User: The target is a DUF4156 domain-containing protein.

Target sequence: MSKPPMRPLRSLARAALVVLALSLGGCSRDYFFEGNEYSNPMTVNRIKDLYRARDTCLAKNAVASDTSNSDVASIARAVALSCGAETDRLITATNVDRDPKVTLAIRNDTDQRATLYVMRAQR

Starting minibinder: NSMKLISELLKMAKNQAQNAPHLDNAEEFIEFVMEVVEERIEEVEDDEEELEFLEISYPILLALRDIVREKKARAAQ

Structure prediction before any mutation:
């Protein structure tokens, strides 16, 4: 197999291949995530279960919420807070490297999903 | 907005496909991530960047699942 030279060509096909290789090419940087935590089957099964538990909590609290006197955003914030323990467990299991961006992403995701479940429950 | 969370799940799915000792668990986790992505594709409103990310992520997950399935097939021989 002839190996193409690594030239800085900006053709659309070569740009797509470079982007794909970079998205899959964690071979130079993925060793930080090979710390056995991500390959541990108990860790990934726990993350799956905790994700589902958080979403179940949000859906249940969204249905139970009193919608008569509050806007969706206020109700959703209360629902997310009611499921804080589940969210914290999910954060702890997912954020093995203690990256604050991962913590923030999971909290933002929780707020967005709480809003979704509240909107669904209101009709 | 979901891109960072999905990115972390994709990293885990990739690691499972490459390194997991328990191939049934690896396939199950990859399928879980596929379900999350499928659900969010239906939920995204007015965020073309997020939708594009999700639509790109799904074929990657299919490829990772195929890798695990091939490893399972070889292990069953």
């Amino acid at each position: 197999m002839s190996k193409p030279p690594m030239r800085p060509l900006r053709s659309l096909a070569r740009a797509a291949l470079v982007v794909l290789a970079l998205s899959l090419g964690g071979c130079s940087r993925d060793y930080f995530f090979e710390g056995n935590e991500y390959s541990n089957p108990m860790t990934v099964n726990r993350i799956k279960d905790l994700y589902r538990a958080r979403d179940t909590c949000l859906a249940k609290n969204a249905v139970a919420s009193d919608t008569s006197n509050s806007d969706v955003a206020s109700i959703a914030r209360a629902v997310a807070l009611s499921c804080g323990a589940e969210t914290d467990r999910l954060i702890t299991a997912t954020n093995v490297d203690r990256d604050p961006k991962v913590t923030l992403a999971i909290r933002n995701d929780t707020d967005q999903r709480a809003t979704l479940y509240v909107m669904r429950a209101q009709r | 907005n979901s891109m960072k969370l999905i990115s972390e799940l994709l990293k885990m799915a990739k690691n499972q496909a490459q390194n997991a000792p328990h191939l049934d668990n690896a396939e199950e986790f990859i399928e879980f991530v596929m379900e999350v992505v499928e659900e969010r594709i239906e939920e995204v409103e007015d965020d073309e960047e997020e939708l594009e990310f999700l639509e790109i992520s799904y074929p990657i997950l299919l490829a990772l699942r195929d890798i695990v399935r091939e490893k399972k097939a070889r292990a069953a021989q």

Model: Every structure and binding outcome here comes from prediction rather than measurement.

User: Characterise the effect on binding of isoleucine in place of the binder's Glu55.

Model: Very unfavourable: predicted binding suffers greatly. Glu55, in helix 3, has no stable contact with the target, yet the mutant cannot be placed with confidence. The contacts do not explain this, though the position may need a polar side chain. The starting design remains the current lead.

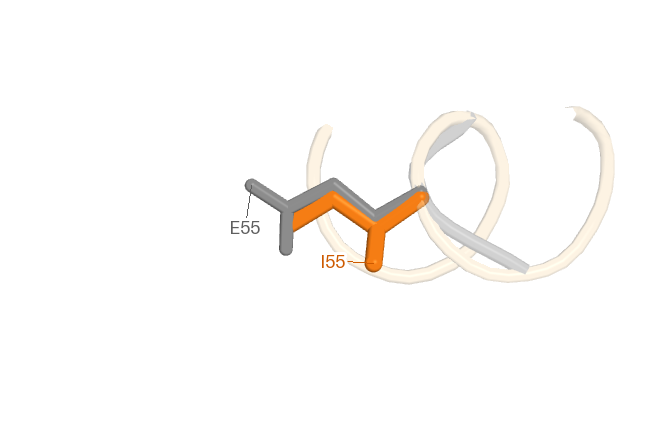
Isoleucine (orange) in place of binder Glu55 (gray), overlaid on the earlier pose, with no target residue (blue in other close-ups) near enough to draw. The close-ups each come from a single predicted structure, whose polar contacts are dashed; the description keeps to bonds found in a majority of the models.

User: Suppose leucine stood in place of Asn1. Would the design become a poorer binder?

Model: No, it is predicted to be about as good as before. At the binder's tip, Asn1 only grazes target Gln112, and leucine only grazes target Ala105 and Asn108. The mutation is not kept.

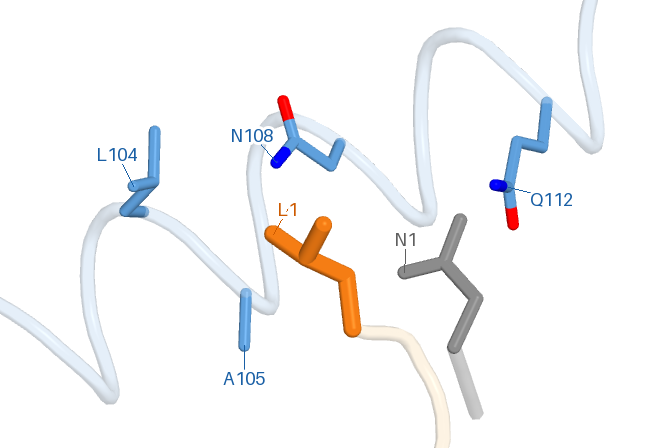
Leucine in place of binder Asn1, with target Leu104, Ala105, Asn108 and Gln112.

User: With glycine in place of Glu28, does the binder still hold onto the target as well?

Model: Yes, about as well in the prediction. Glu28, in helix 2, forms a salt bridge with target Lys48, while glycine makes no lasting contact, so that bridge appears dispensable. The current lead stands.

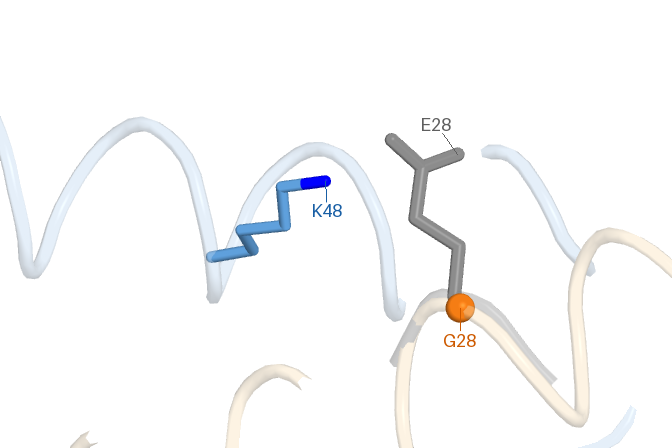
Glycine in place of binder Glu28, with target Lys48.

User: Is the mutant with arginine in place of Leu9 a poorer binder than the current lead?

Model: Yes, it is predicted to be far poorer, and is dropped. Leu9, in helix 1, lightly touches target Ile47, whereas the mutant has no reliable pose. A long, charged side chain may fit badly beside this hydrophobic residue or disturb the binder's own packing.

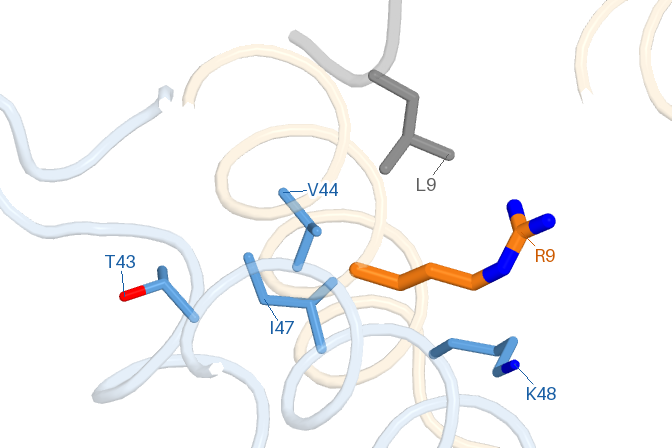
Arginine in place of binder Leu9, overlaid on the earlier pose, with target Thr43, Val44, Ile47 and Lys48.

User: Might the mutant with threonine in place of Lys14 be expected to bind more poorly?

Model: No; it is expected to bind better, and becomes the current lead. Lys14, in helix 1, only skims target Leu24, Gly25 and Gly26. With threonine the pose shifts and the side chain rests against target Phe33, whose ring may suit a short, uncharged neighbour with a methyl group.

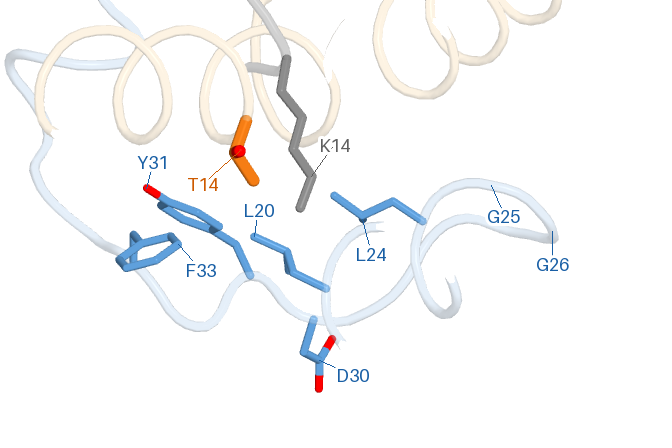
Threonine in place of binder Lys14, with target residues including Leu24, Gly25, Gly26 and Phe33.

User: Characterise the effect of glycine in place of the binder's Glu49 together with leucine in place of Ile60.

Model: Neutral: computed binding is essentially unaltered. Both sit in helix 3, and position 49 has no consistent target contact before or after. Ile60 lies against target Leu17 and Ala21, which leucine leaves as the pose shifts, suggesting that this packing adds little. Neither mutation is kept.

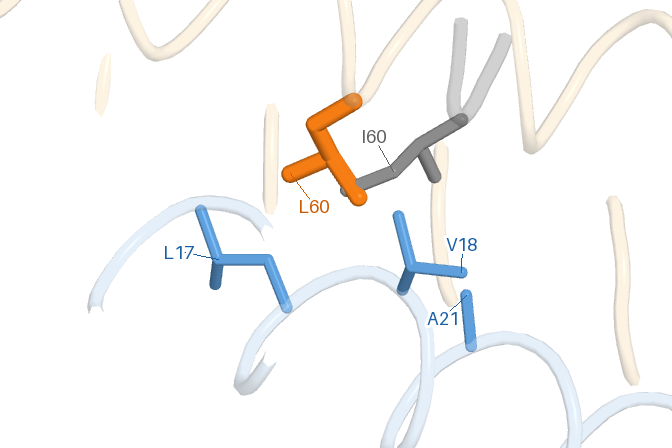
Leucine in place of binder Ile60, with target Leu17, Val18 and Ala21.

User: Suppose isoleucine stood in place of Gln18. Would the binder become poorer?

Model: No, it is predicted to be better, and Ile18 joins the current lead. Gln18, in helix 1, brushes target Leu24, Arg29 and Asp30, while isoleucine finds no steady partner. The pose shifts and binder Thr14 gains packing against target Phe32, so the benefit may be indirect.

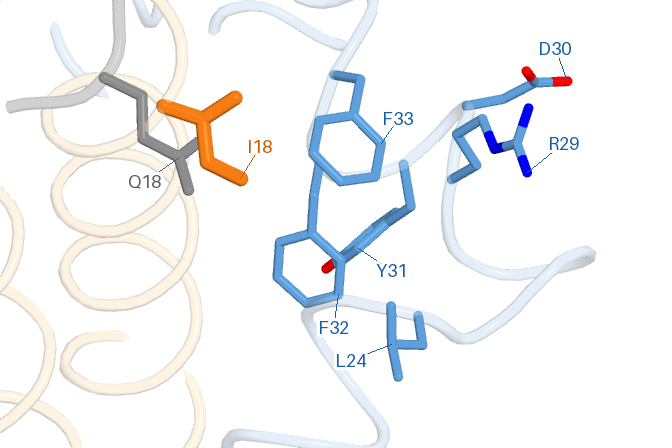
Isoleucine in place of binder Gln18, with target residues including Leu24, Arg29, Asp30 and Phe32.

User: With methionine in place of Ile60, does the binder hold on as well as before?

Model: Yes, the modelled hold is much the same. In the current pose Ile60 meets target Val18, and the longer methionine also reaches Ala15 and Val19. A salt bridge from binder Lys4 to target Asp99 is lost. The wider contact brings no net gain, and Ile60 stays.

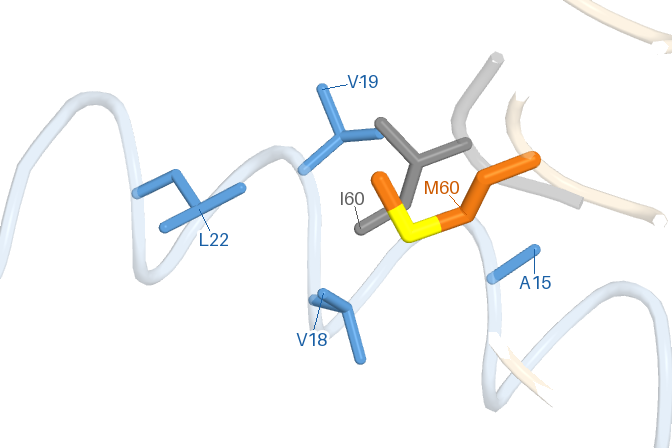
Methionine in place of binder Ile60, with target Ala15, Val18, Val19 and Leu22.

User: Is the mutant with tryptophan in place of Asn15 and phenylalanine in place of Asn25 a poorer binder than the current lead?

Model: Yes, far poorer by prediction, and it is discarded. Asn15, in helix 1, sits against target Tyr38 and Ser39 and hydrogen-bonds to the Ser39 backbone; tryptophan retains only Tyr38. Asn25, in helix 2, touches target Pro41 and hydrogen-bonds to Asn45; phenylalanine retains only Pro41.

Despite some new packing elsewhere, binder Lys4 also loses target Asp99 and Val102, and binder Glu8 its hydrogen bond to target Tyr38. Trading small hydrogen-bonding amides for bulky rings may be the cost, but neither mutation can be blamed alone.

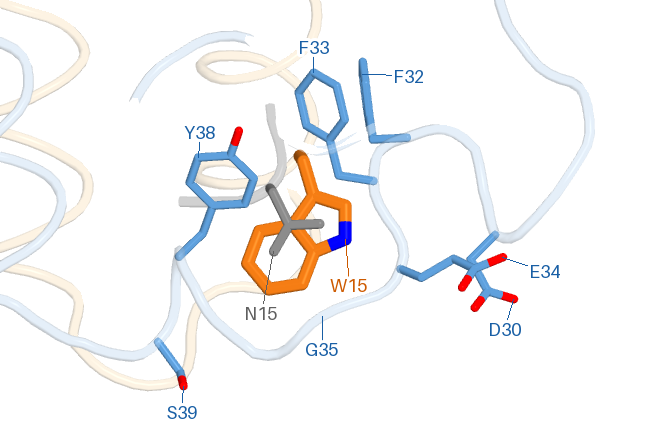
Tryptophan in place of binder Asn15, with target residues including Phe32, Phe33, Tyr38 and Ser39.

User: Might glutamine in place of the binder's Met12 be expected to weaken binding?

Model: Yes, poorer binding is expected, so Met12 stays. From helix 1, it nestles among target Tyr38, Ile47 and Thr94. Glutamine keeps Ile47 and hydrogen-bonds to the Thr94 backbone, but the pose shifts and binder Glu8, Thr14 and Asn15 lose contacts. This pocket seems to prefer a hydrophobic side chain to an added hydrogen bond.

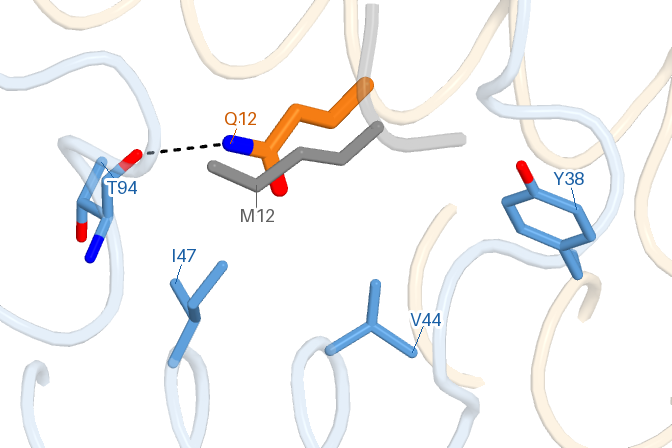
Glutamine in place of binder Met12, with target Tyr38, Val44, Ile47 and Thr94.

User: Characterise the effect of serine in place of the binder's Ala20.

Model: Favourable: predicted binding improves, and Ser20 enters the current lead. Either residue only grazes target Ser39 from the loop after helix 1. Binder Lys4, Glu8 and Thr14 even lose their respective contacts with target Asp99, Tyr38 and Phe32, so the contacts leave the gain unexplained.

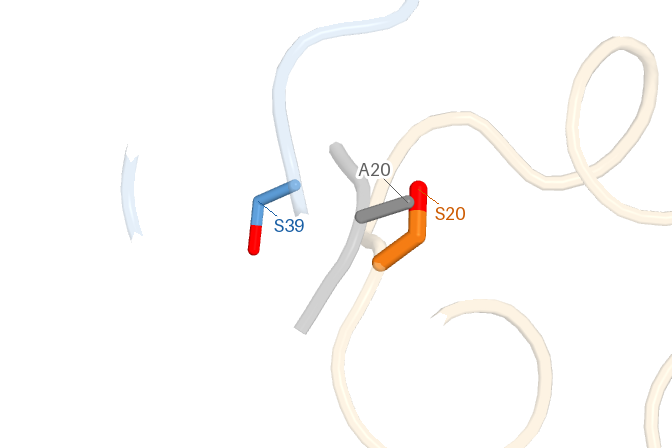
Serine in place of binder Ala20, with target Ser39.

User: Suppose serine stood in place of Gln16. Would the design become a poorer binder?

Model: Yes, a poorer one in the prediction. Gln16, in helix 1, hydrogen-bonds to the backbone of target Tyr38 and leans on Val44. Serine barely reaches these residues or target Ser39, and the pose shifts. It is polar but probably too short, and Gln16 is retained.

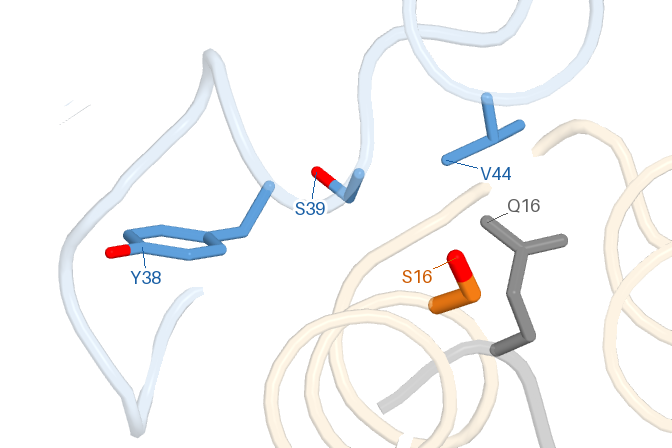
Serine in place of binder Gln16, with target Tyr38, Ser39 and Val44.

User: With leucine in place of Asn19, does the binder still hold on as well?

Model: No, it is predicted to hold on much less well, so Asn19 stays. This helix 1 residue skims target Phe32 and Ser39. Leucine packs against Ser39, but the pose shifts, binder Lys4 leaves target Lys101, and binder Asn25 loses its hydrogen bond to target Asn45. A hydrophobic group beside this polar loop residue may unsettle the wider fit.

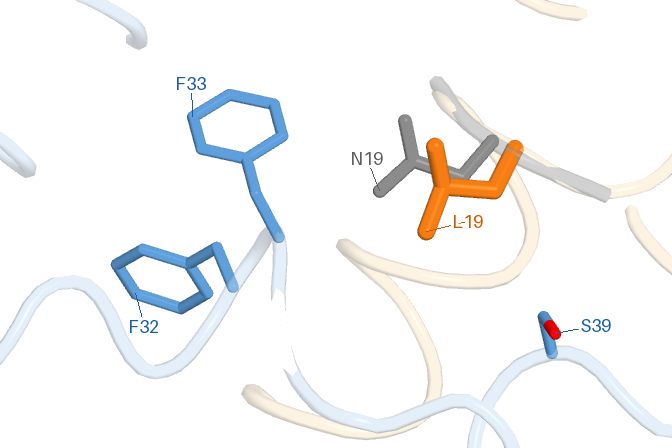
Leucine in place of binder Asn19, with target Phe32, Phe33 and Ser39.

User: Is the mutant with glycine in place of Leu9 and aspartate in place of Glu28 a poorer binder than the current lead?

Model: Yes, it is computed to be far poorer, and neither mutation is kept. Glycine gives up the light touch on target Ile47, while aspartate preserves the salt bridge to target Lys48. Binder Met12 loses target Thr94, though binder Asn15 gains a hydrogen bond to the target's Ser39 backbone. Glycine may destabilise helix 1, and a need for leucine would also fit the arginine result, but this pair does not isolate the cause.

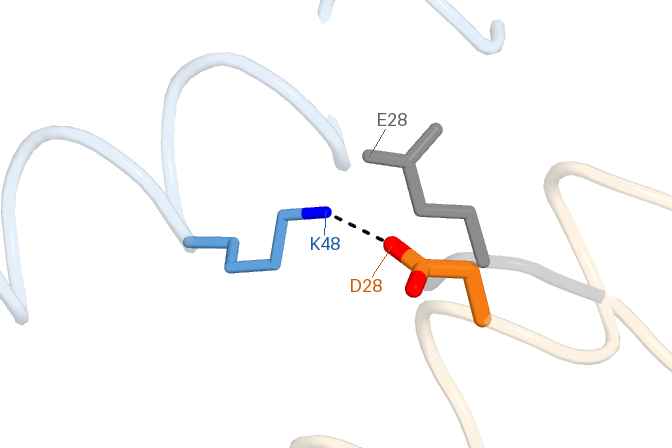
Aspartate in place of binder Glu28, with target Lys48.

User: Might the mutant with glutamine in place of Glu55 be expected to bind more poorly?

Model: No; similar binding is expected, and the current lead stands. Neither residue steadily contacts the target. Set beside the isoleucine result, this suggests that polarity matters more than charge here.

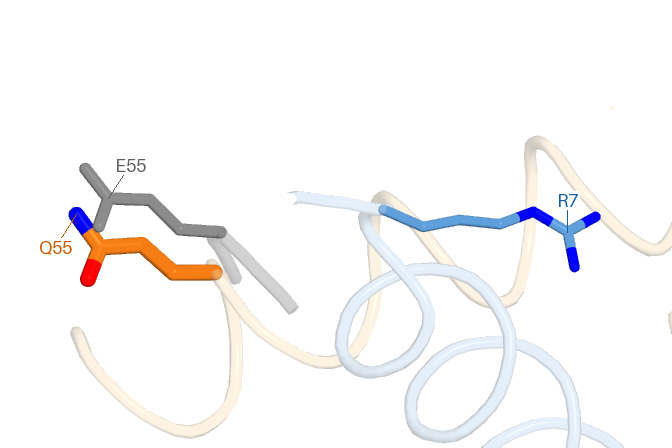
Glutamine in place of binder Glu55, with target Arg7.

User: Characterise the effect of alanine in place of the binder's Leu5 together with tyrosine in place of Asn25.

Model: Unfavourable: predicted binding suffers, and both are dropped. In helix 1, alanine still meets target Asp109, as leucine does. Tyrosine keeps target Pro41 but forfeits the hydrogen bond to Asn45. Binder Ser2 gains hydrogen bonds to target Asp109 and Gln112, while binder Asn1 loses its backbone bond to Gln112. Reduced bulk at position 5 or the missing amide at 25 could be responsible.

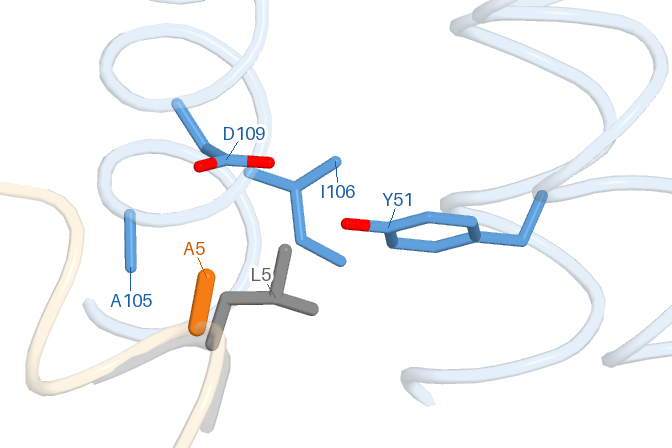
Alanine in place of binder Leu5, with target Tyr51, Ala105, Ile106 and Asp109.

User: Suppose phenylalanine stood in place of Glu8 and isoleucine in place of Thr14. Would the binder become poorer?

Model: No, it is predicted to be better, and both helix 1 mutations enter the current lead. Glu8 rests only on target Val102, whereas phenylalanine also reaches Phe33, Tyr38 and Thr94. Thr14 by now has no stable contact, and isoleucine just brushes target Leu22.

The pose shifts: binder Ser2 gains hydrogen bonds and binder Leu5 meets target Tyr51, while binder Lys4 and Met12 lose some packing. A ring plausibly suits this largely aromatic and hydrophobic patch, although the mutations' effects cannot be separated.

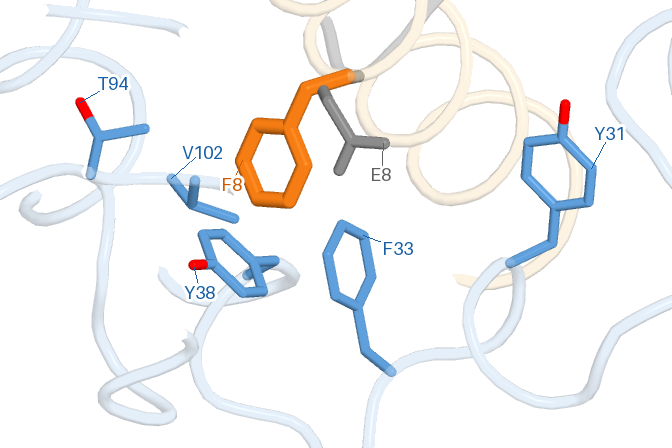
Phenylalanine in place of binder Glu8, with target Tyr31, Phe33, Tyr38, Thr94 and Val102.

User: With asparagine in place of His22, does the binder hold on as well as before?

Model: Yes, about as well by prediction. Either loop residue lies against target Pro41. Contacts rearrange along helix 1, with binder Asn15 trading target Phe33 for Ser39, for example, but without net benefit. His22 stays.

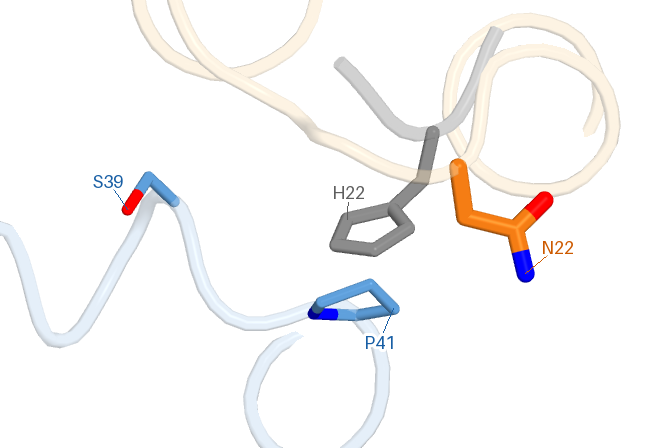
Asparagine in place of binder His22, with target Ser39 and Pro41.

User: Which design is best overall?

Model: The one carrying Phe8, Ile14, Ile18 and Ser20. It is predicted to bind far better than the starting design, with a confidently modelled interface.

Final sequence: NSMKLISFLLKMAINQAINSPHLDNAEEFIEFVMEVVEERIEEVEDDEEELEFLEISYPILLALRDIVREKKARAAQ

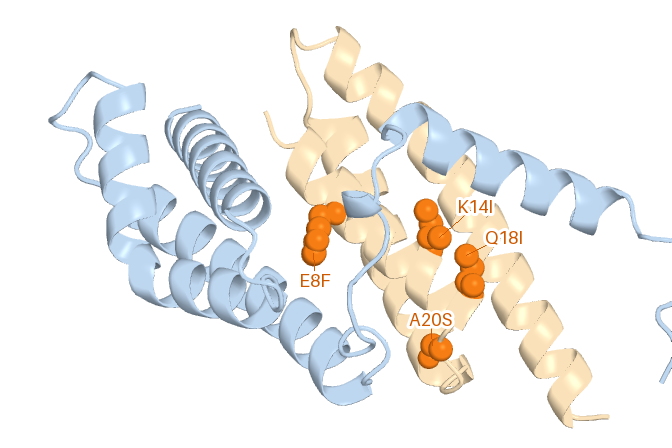
The whole final complex, with the target pale blue, the binder pale orange and side chains that differ from the start as orange spheres.

User: What does this target want from a binder?

Model: The predictions favour hydrophobic side chains along helix 1: binder Leu5 against target Tyr51 and Ala105, and binder Phe8 and Met12 against target Phe33 and Tyr38. From helix 2, binder Phe29 covers target Val44, and binder Phe32 and Val36 meet target Tyr51.

Around this core they favour amides, with binder Gln16 reaching the target's Tyr38 backbone and, less certainly, binder Asn25 bonding to target Asn45. Binder Glu35, Glu39, Glu43 and Glu45 pair with target Arg52, Arg113, Arg120 and Arg123, though no mutant tests these bridges or the hydrophobic residues of helix 2.

On the binder, the predictions favour keeping Leu9, Ile18 and Ser20, despite their scant target contact. They argue against a polar residue at 12, a short one at 16, and hydrophobic ones at 19 or 55. Bulky rings at 15 and 25 also look unfavourable, though that evidence comes only from paired mutations.